Shaping a helical minibinder against a MarR family regulator

A phenylalanine, set beside a proline on one helix, forms a nonpolar landmark among the many charged side chains of this site. It belongs to a MarR family transcriptional regulator from Actinomycetes, the target of a 64-residue, three-helix minibinder.

Target sequence: MMQRPIGFWLKLVDRLIDEGFDSLLREQRLTRRHWQVLNELSKQAAAVADLDRRLAPFLDAGEPTTRPVLDDLASRRWLEWTTGDHAVLTPQGVDAHAGLHQAVAAHRERVAAGIDGEEYAATLDVLRRMAENLGWVDHPRRTD

Starting binder: SEEEERERESRRLMRRLVRARRAFKEAPDEDYEEAFAAYDEAERELEERHPEGLVFYLEVEADR

Backbone model:
């Protein structure tokens, strides 16, 4: 029987999920920033400044704006600019985002292969309870 | 204002955490412990000073 502690498994699984997700995006020449911007635009049109403010912590130090990502998406005709420097997804962009979501869902299915839904749900519950046991408190921004 | 300063600090600490985690994931074996310590410190500082910022960070990074 393996005697590896839970921390080993947490770090390994986290890394492997990241690697698989990044590889999936890279196959389409996209980055996590593209994914994040597409998710925001799928909910509503957004101004560049608002996207920058929201995603600033995740942007590269030498390029602290979503503009290059937005320009790339526009060059693919996935978004267009409207009045007030707002970006909105085109029908092609909506379809591309939906296809990307399907690919992400397929990746999640591969991660959970051979693990039934009840077992997976119990795992999530156990992890949440461990966090609570270690002092994690959901602050005013509840996750429900 | 103080609220704006807190928000700027939270984003700064989140950015530091993003970089530290990336460095940890890419660290060669000989640098592993140093990279992990830096990642752990960045995460603890964000949680201690801006726990709501850690929640936001996790929500963004776990959307995969």
């Amino acid at each position: 029987m393996m005697q590896r502690p839970i921390g080993f498994w947490l770090k390994l699984v986290d890394r492997l999920i990241d690697e698989g997700f990044d590889s999936l995006l890279r196959e389409q020449r996209l980055t996590r920033r593209h994914w994040q911007v597409l998710n925001e635009l799928s909910k509503q049109a957004a101004a560049v400044a608002d996207l920058d403010r929201r995603l600033a912590p995740f942007l590269d130090a030498g390029e602290p704006t979503t503009r290059p990502v937005l320009d790339d998406l526009a060059s693919r005709r996935w978004l267009e600019w409207t009045t007030g420097d707002h970006a909105v997804l085109t029908p092609q962009g909506v379809d591309a985002h939906a296809g990307l979501h399907q690919a992400v869902a397929a990746h999640r299915e591969r991660v959970a292969a051979g693990i039934d839904g009840e077992e997976y749900a119990a795992t999530l519950d156990v992890l949440r309870r461990m966090a609570e046991n270690l002092g994690w408190v959901d602050h005013p921004r509840r996750t429900d | 204002s103080e609220e704006e300063e807190r928000e700027r600090e939270s984003r700064r600490l989140m950015r530091r955490l993003v970089r530290a985690r990336r460095a940890f994931k890419e660290a060669p074996d000989e640098d592993y412990e140093e990279a992990f310590a830096a990642y752990d410190e960045a995460e603890r500082e964000l949680e201690e000073r801006h726990p709501e910022g850690l929640v936001f960070y996790l929500e963004v990074e776990a959307d995969r």

All structures here are computed, and each change in binding reflects a model's assessment of the predicted interface, not a measurement.

At the outset, binder Arg11, Met14 and Arg15 on helix 1 lie against target Pro57. Binder Val18, Phe56, Tyr57, Val60 and Glu61 surround target Phe58, while the tail residues Asp63 and Arg64 form salt bridges. Every substitution is in the binder, and each mutant is compared with the baseline, the best design up to that point.

The mutant M14A, Y32F, E59F has lower predicted affinity. Its placement is uncertain, so only the old contacts offer clues. Binder Tyr32 and Glu59 had little or no contact, whereas Met14 rested on target Pro57, which alanine may be too short to reach.

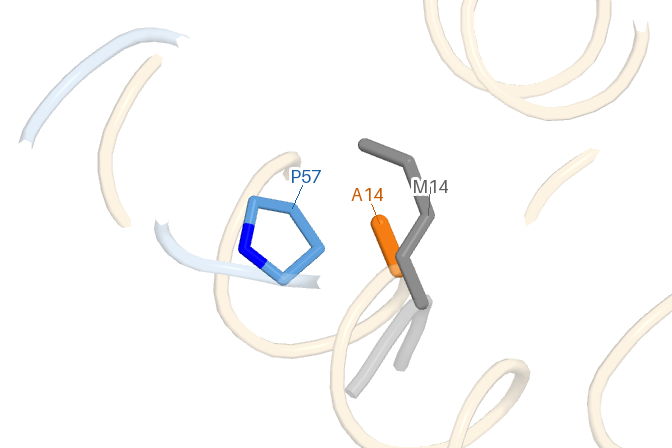
M14A beside target Pro57, with the old side chain gray, the new one orange and target residues blue. These views use one predicted model apiece and draw its polar contacts as dashes; only those that persist from model to model count as bonds in the text.

Combining R15A, F36L, E47Q and E61D leaves predicted affinity about the same. Binder Arg15, Phe36 and Glu61 lay against target Pro57, Lys11 and Phe58, respectively, and Glu47 grazed target Trp136. No reliable structure emerges to show why these changes are tolerated.

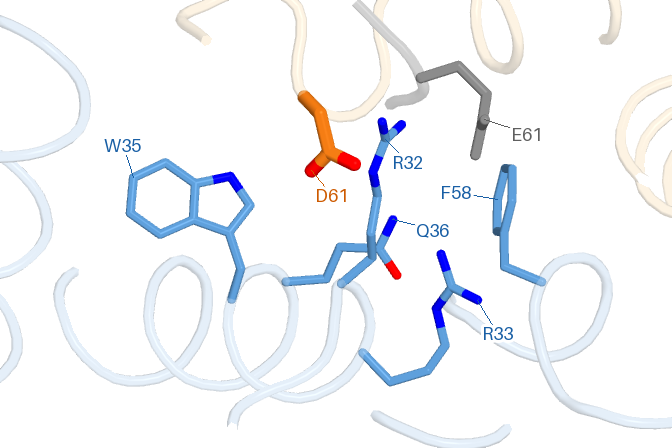
E61D, laid onto the earlier pose, with target Arg32, Gln36 and Phe58.

With V18F and R64E, little change in affinity is expected. Binder Val18 touched target Phe58, and Arg64 paired with target Asp14 and Asp18 while lying close to target Arg32. Charge reversal could trade one attraction for another, but the pose is too doubtful to tell.

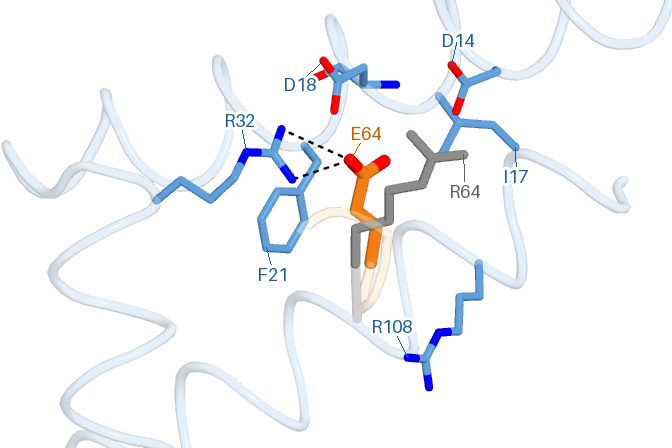
R64E with target Asp14, Asp18, Arg32 and Arg108.

The set F24W, E52Q, L54Y, E61D is also predicted to be neutral. Binder positions 24 and 54 lose their contacts with target Lys11 and Trp136, and the shorter Asp61 leaves target Phe58. Binder Gln52 gains a hydrogen bond to the backbone of target Pro140 and rests against target Arg142, so gains and losses may cancel.

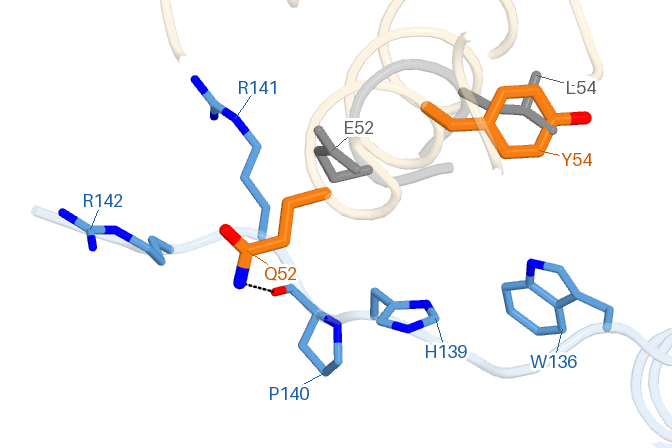
E52Q and L54Y with target Trp136, Pro140 and Arg142.

Together, R15L, F24Y, D63E and R64K are predicted to destabilize the complex, and the binder's position becomes unclear. Binder Arg15 and Phe24 had touched target Pro57 and Lys11. Binder Asp63 hydrogen-bonded to target Trp35 and Asn39, and Arg64 bridged target Asp14 and Asp18. The tail keeps its charges but changes their reach, one possible source of the loss.

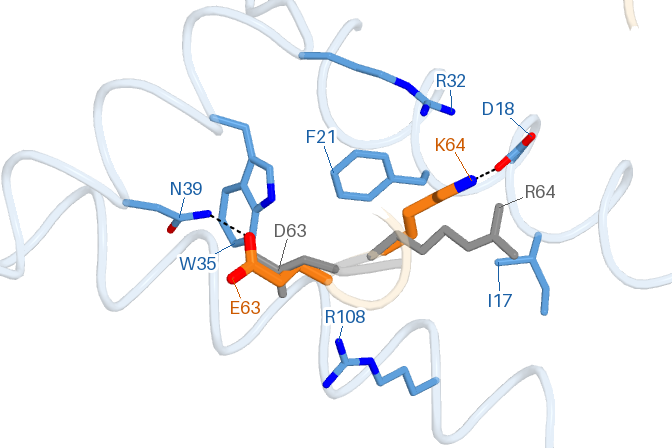
R64K and D63E with target Asp18, Trp35, Asn39 and Arg108.

Predicted affinity is higher for R11L with M14I. Both binder positions keep their contact with target Pro57, while Leu11 adds target Arg53 and Ile14 adds target Phe58. Branched aliphatic side chains plausibly cover the two rings better, and leucine removes a positive charge near a target arginine. This pair becomes the baseline.

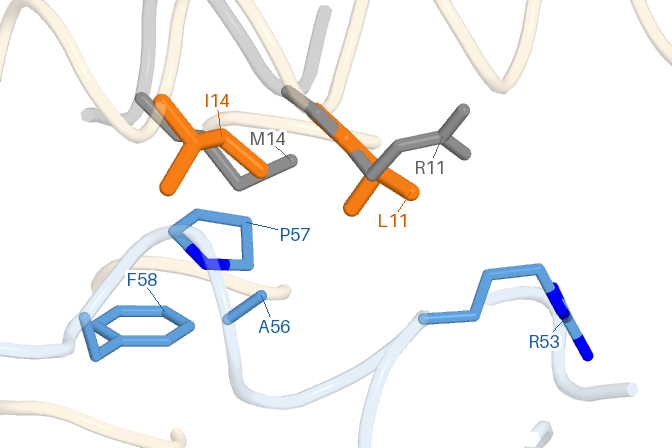
R11L and M14I with target Arg53, Pro57 and Phe58.

L11I, V60H and R64G are expected to reduce affinity sharply, and the model cannot place the mutant with confidence. Isoleucine alters the shape that met target Arg53 and Pro57, histidine brings a polar ring to target Gln36 and Phe58, and glycine cannot bridge target Asp14 and Asp18. Any of these could contribute.

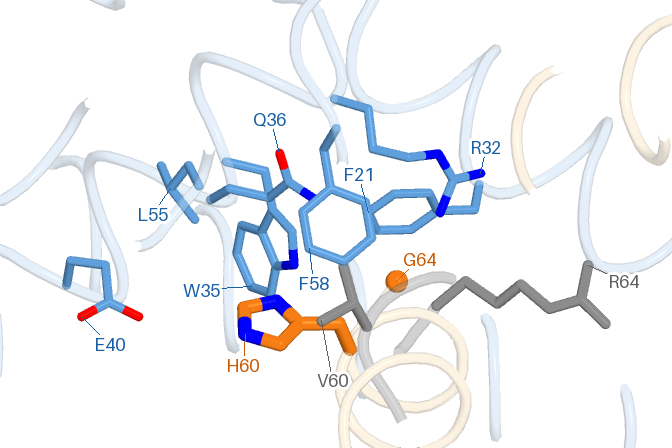
R64G and V60H with target Phe21, Arg32, Gln36 and Phe58.

Predicted affinity falls with F36W and Y57I, again without a dependable structure. Binder Phe36 only brushed target Lys11, but Tyr57 lay against target Phe58, so the loss of that aromatic partner is a reasonable suspect.

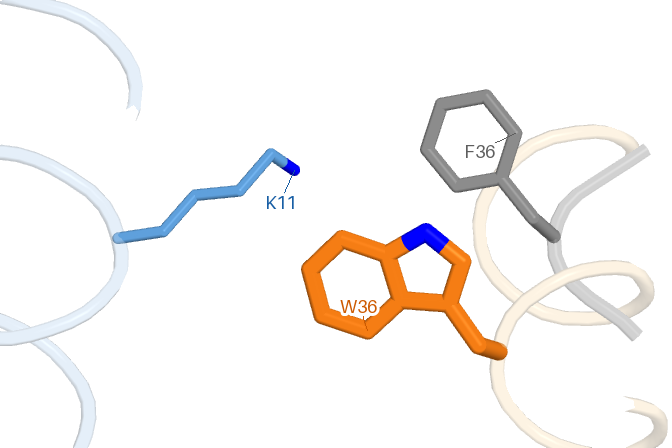
F36W beside target Lys11.

The pair V60R and D63L is predicted to destabilize the complex, whose geometry is left unresolved. Arginine puts a charge where binder Val60 met target Gln36 and Phe58. Leucine cannot make the side-chain bonds of binder Asp63 to target Trp35, Asn39 and Arg108. The two effects cannot be separated.

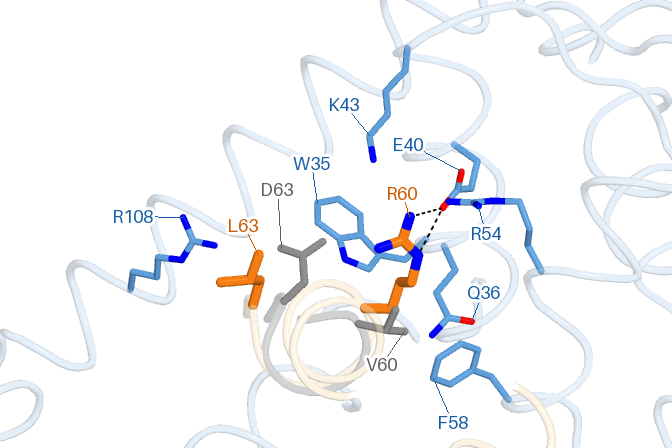
V60R and D63L with target Trp35, Gln36, Phe58 and Arg108.

K25F with F36R makes no appreciable difference to predicted affinity. Binder position 25 gives up its salt bridge to target Asp18, and position 36 loses its faint contact with target Lys11. A new bridge from binder Glu61 to target Arg32 may compensate.

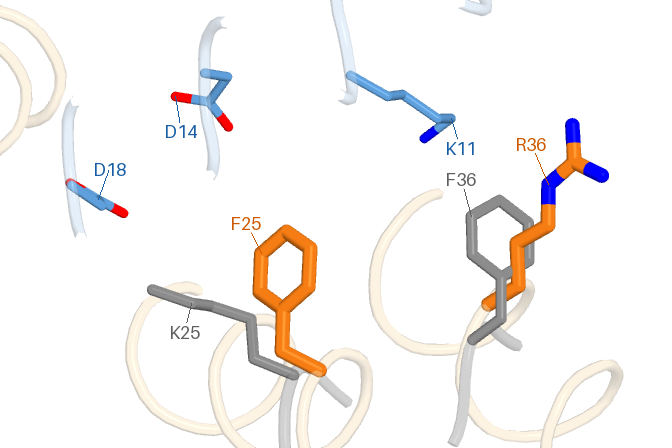
K25F and F36R with target Lys11, Asp14 and Asp18.

R15W and E59Y are expected to reduce affinity. A bulky indole replaces the binder arginine on target Pro57, and tyrosine cannot keep the salt bridge from binder Glu59 to target Arg141. With no trustworthy pose, either explanation remains tentative.

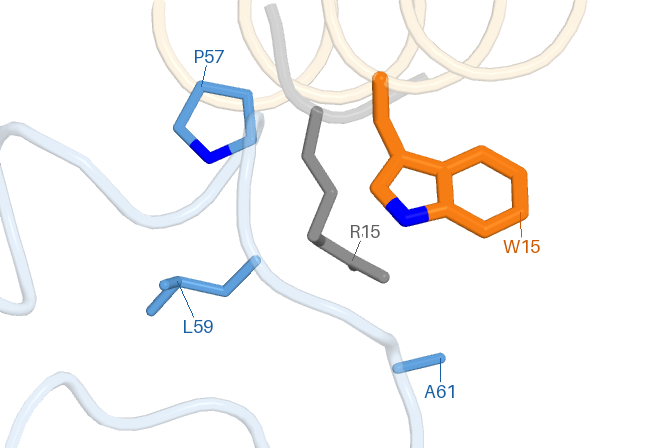
R15W with target Pro57 and Leu59.

For E7R with I14W, predicted affinity is much lower, and the binder's placement is uncertain. Binder Glu7 paired with target Arg53, which arginine would repel. Tryptophan may also be too large for the space that binder Ile14 fills against target Pro57 and Phe58.

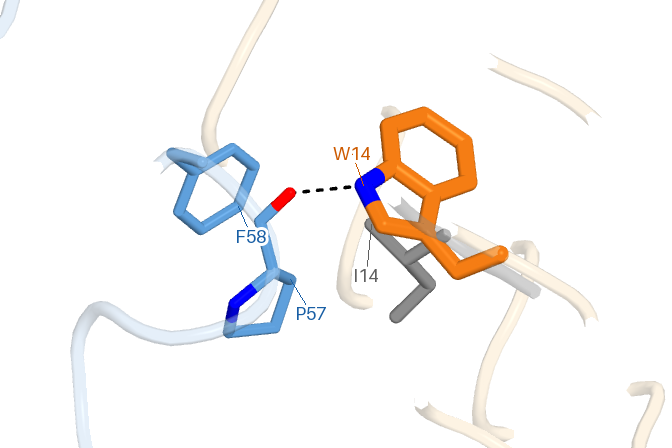
I14W with target Pro57 and Phe58.

D40M, V55A and V60M are predicted to stabilize the complex greatly. Binder Met60 retains the contacts with target Gln36 and Phe58, reaches target Asn39, and forms a backbone hydrogen bond with target Gln36. Binder position 40 remains off the interface. The pose shifts, releasing binder positions 51, 54 and 55 from target Trp136 and His139, while binder Glu7 and Leu11 gain target Arg54 and Phe56 gains target Glu40. A flexible, nonpolar methionine seems well suited here, although the smaller Ala55 may help the binder settle. All three substitutions enter the baseline.

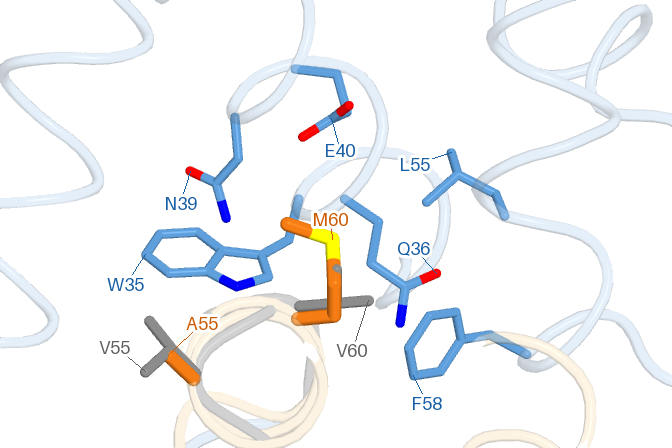
V60M and V55A, with the old binder laid onto the new pose, near target Gln36, Asn39 and Phe58.

Predicted affinity is lower with R22K, K25H, M60T and A62Q. Binder Thr60 no longer reaches target Asn39, and Gln62 loses alanine's contacts with target Phe21, Trp35 and Arg108, perhaps for lack of room. Binder positions 22 and 25 surrender salt bridges to target Asp60 and Asp18. The pose moves, and new polar contacts, including those of binder His25 and Arg21 with target Asp14, apparently do not make up the deficit.

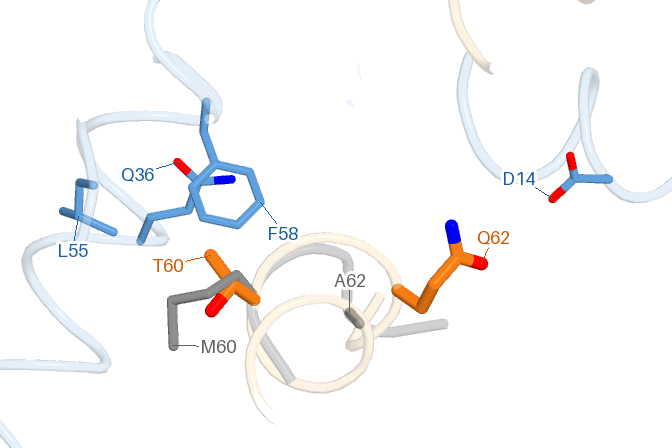
M60T and A62Q, with the old binder laid onto the new pose, near target Gln36, Leu55 and Phe58.

K25L and E61Q are expected to reduce affinity. Binder Leu25 cannot pair with target Asp18, though binder Arg21 takes up that bridge. Binder Gln61 keeps the backbone hydrogen bond with target Arg32 but slips off target Phe58. Since both positions changed earlier in neutral mutants, any cost probably depends on the pose or the replacement.

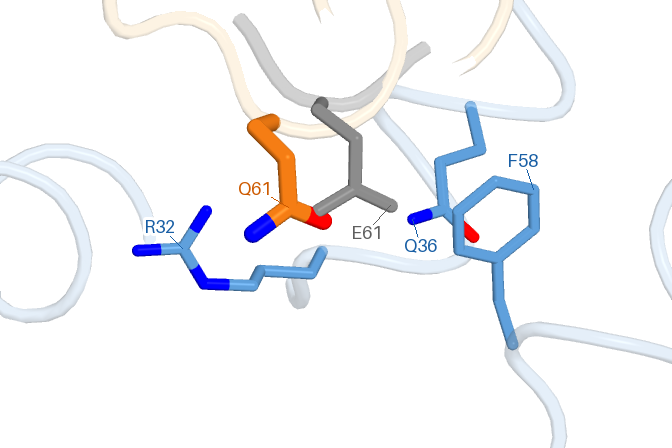
E61Q with target Arg32, Gln36 and Phe58.

The combination R19E, E33A, E47K, D63L is expected to enhance affinity. Binder positions 19, 33 and 47 have no lasting target contact before or after, and position 63 only skims target Arg108. Binder Arg15 gains hydrogen bonds to the backbone of target Pro57 and Leu59, but the substituted residues' own contacts do not explain the gain. Binder Asp63 had already lost its original bonds, which may be why leucine is acceptable in this setting. These substitutions are kept.

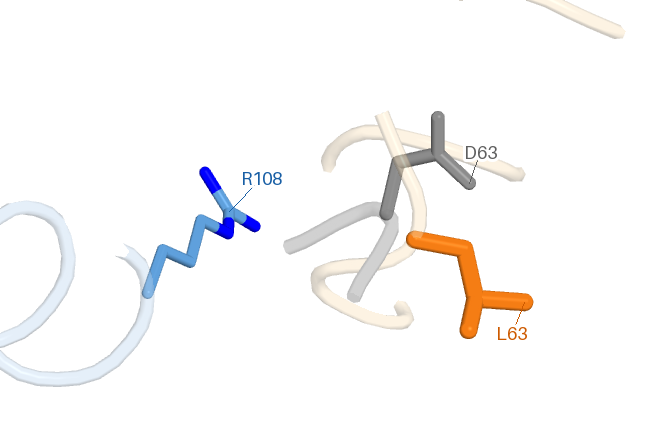
D63L beside target Arg108.

This mutant is the best design overall, with a confidently modelled interface and much higher predicted affinity than the start. It carries R11L, M14I, R19E, E33A, D40M, E47K, V55A, V60M and D63L.

Final binder: SEEEERERESLRLIRRLVEARRAFKEAPDEDYAEAFAAYMEAERELKERHPEGLAFYLEMEALR

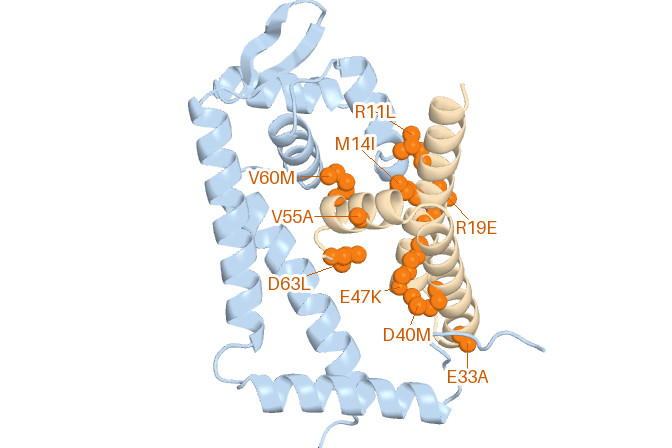
The final complex, with the target pale blue, the binder pale orange and side chains that differ from the start as orange spheres.

The predictions favor a nonpolar cover over target Pro57 and Phe58: leucine at binder position 11, isoleucine at 14, valine at 18, aromatic rings at 56 and 57, and a methionine at 60 that also reaches target Gln36 and Leu55. A small Ala62 fits against target Phe21 and Trp35, and binder residues 59 to 62 add backbone hydrogen bonds. At the rim, binder Glu7 meets target Arg53 and Arg54, Glu59 meets target Lys43, Arg21 and Lys25 face the target's Asp14 and Asp18, and Arg15 bonds to the target backbone around Pro57.

The predictions disfavor mutants with a positive charge at binder position 7, a tiny or very bulky residue at 14, a polar or charged one at 60, or a larger one at 62. Because every substitution came with others, these preferences are inferences from groups of changes.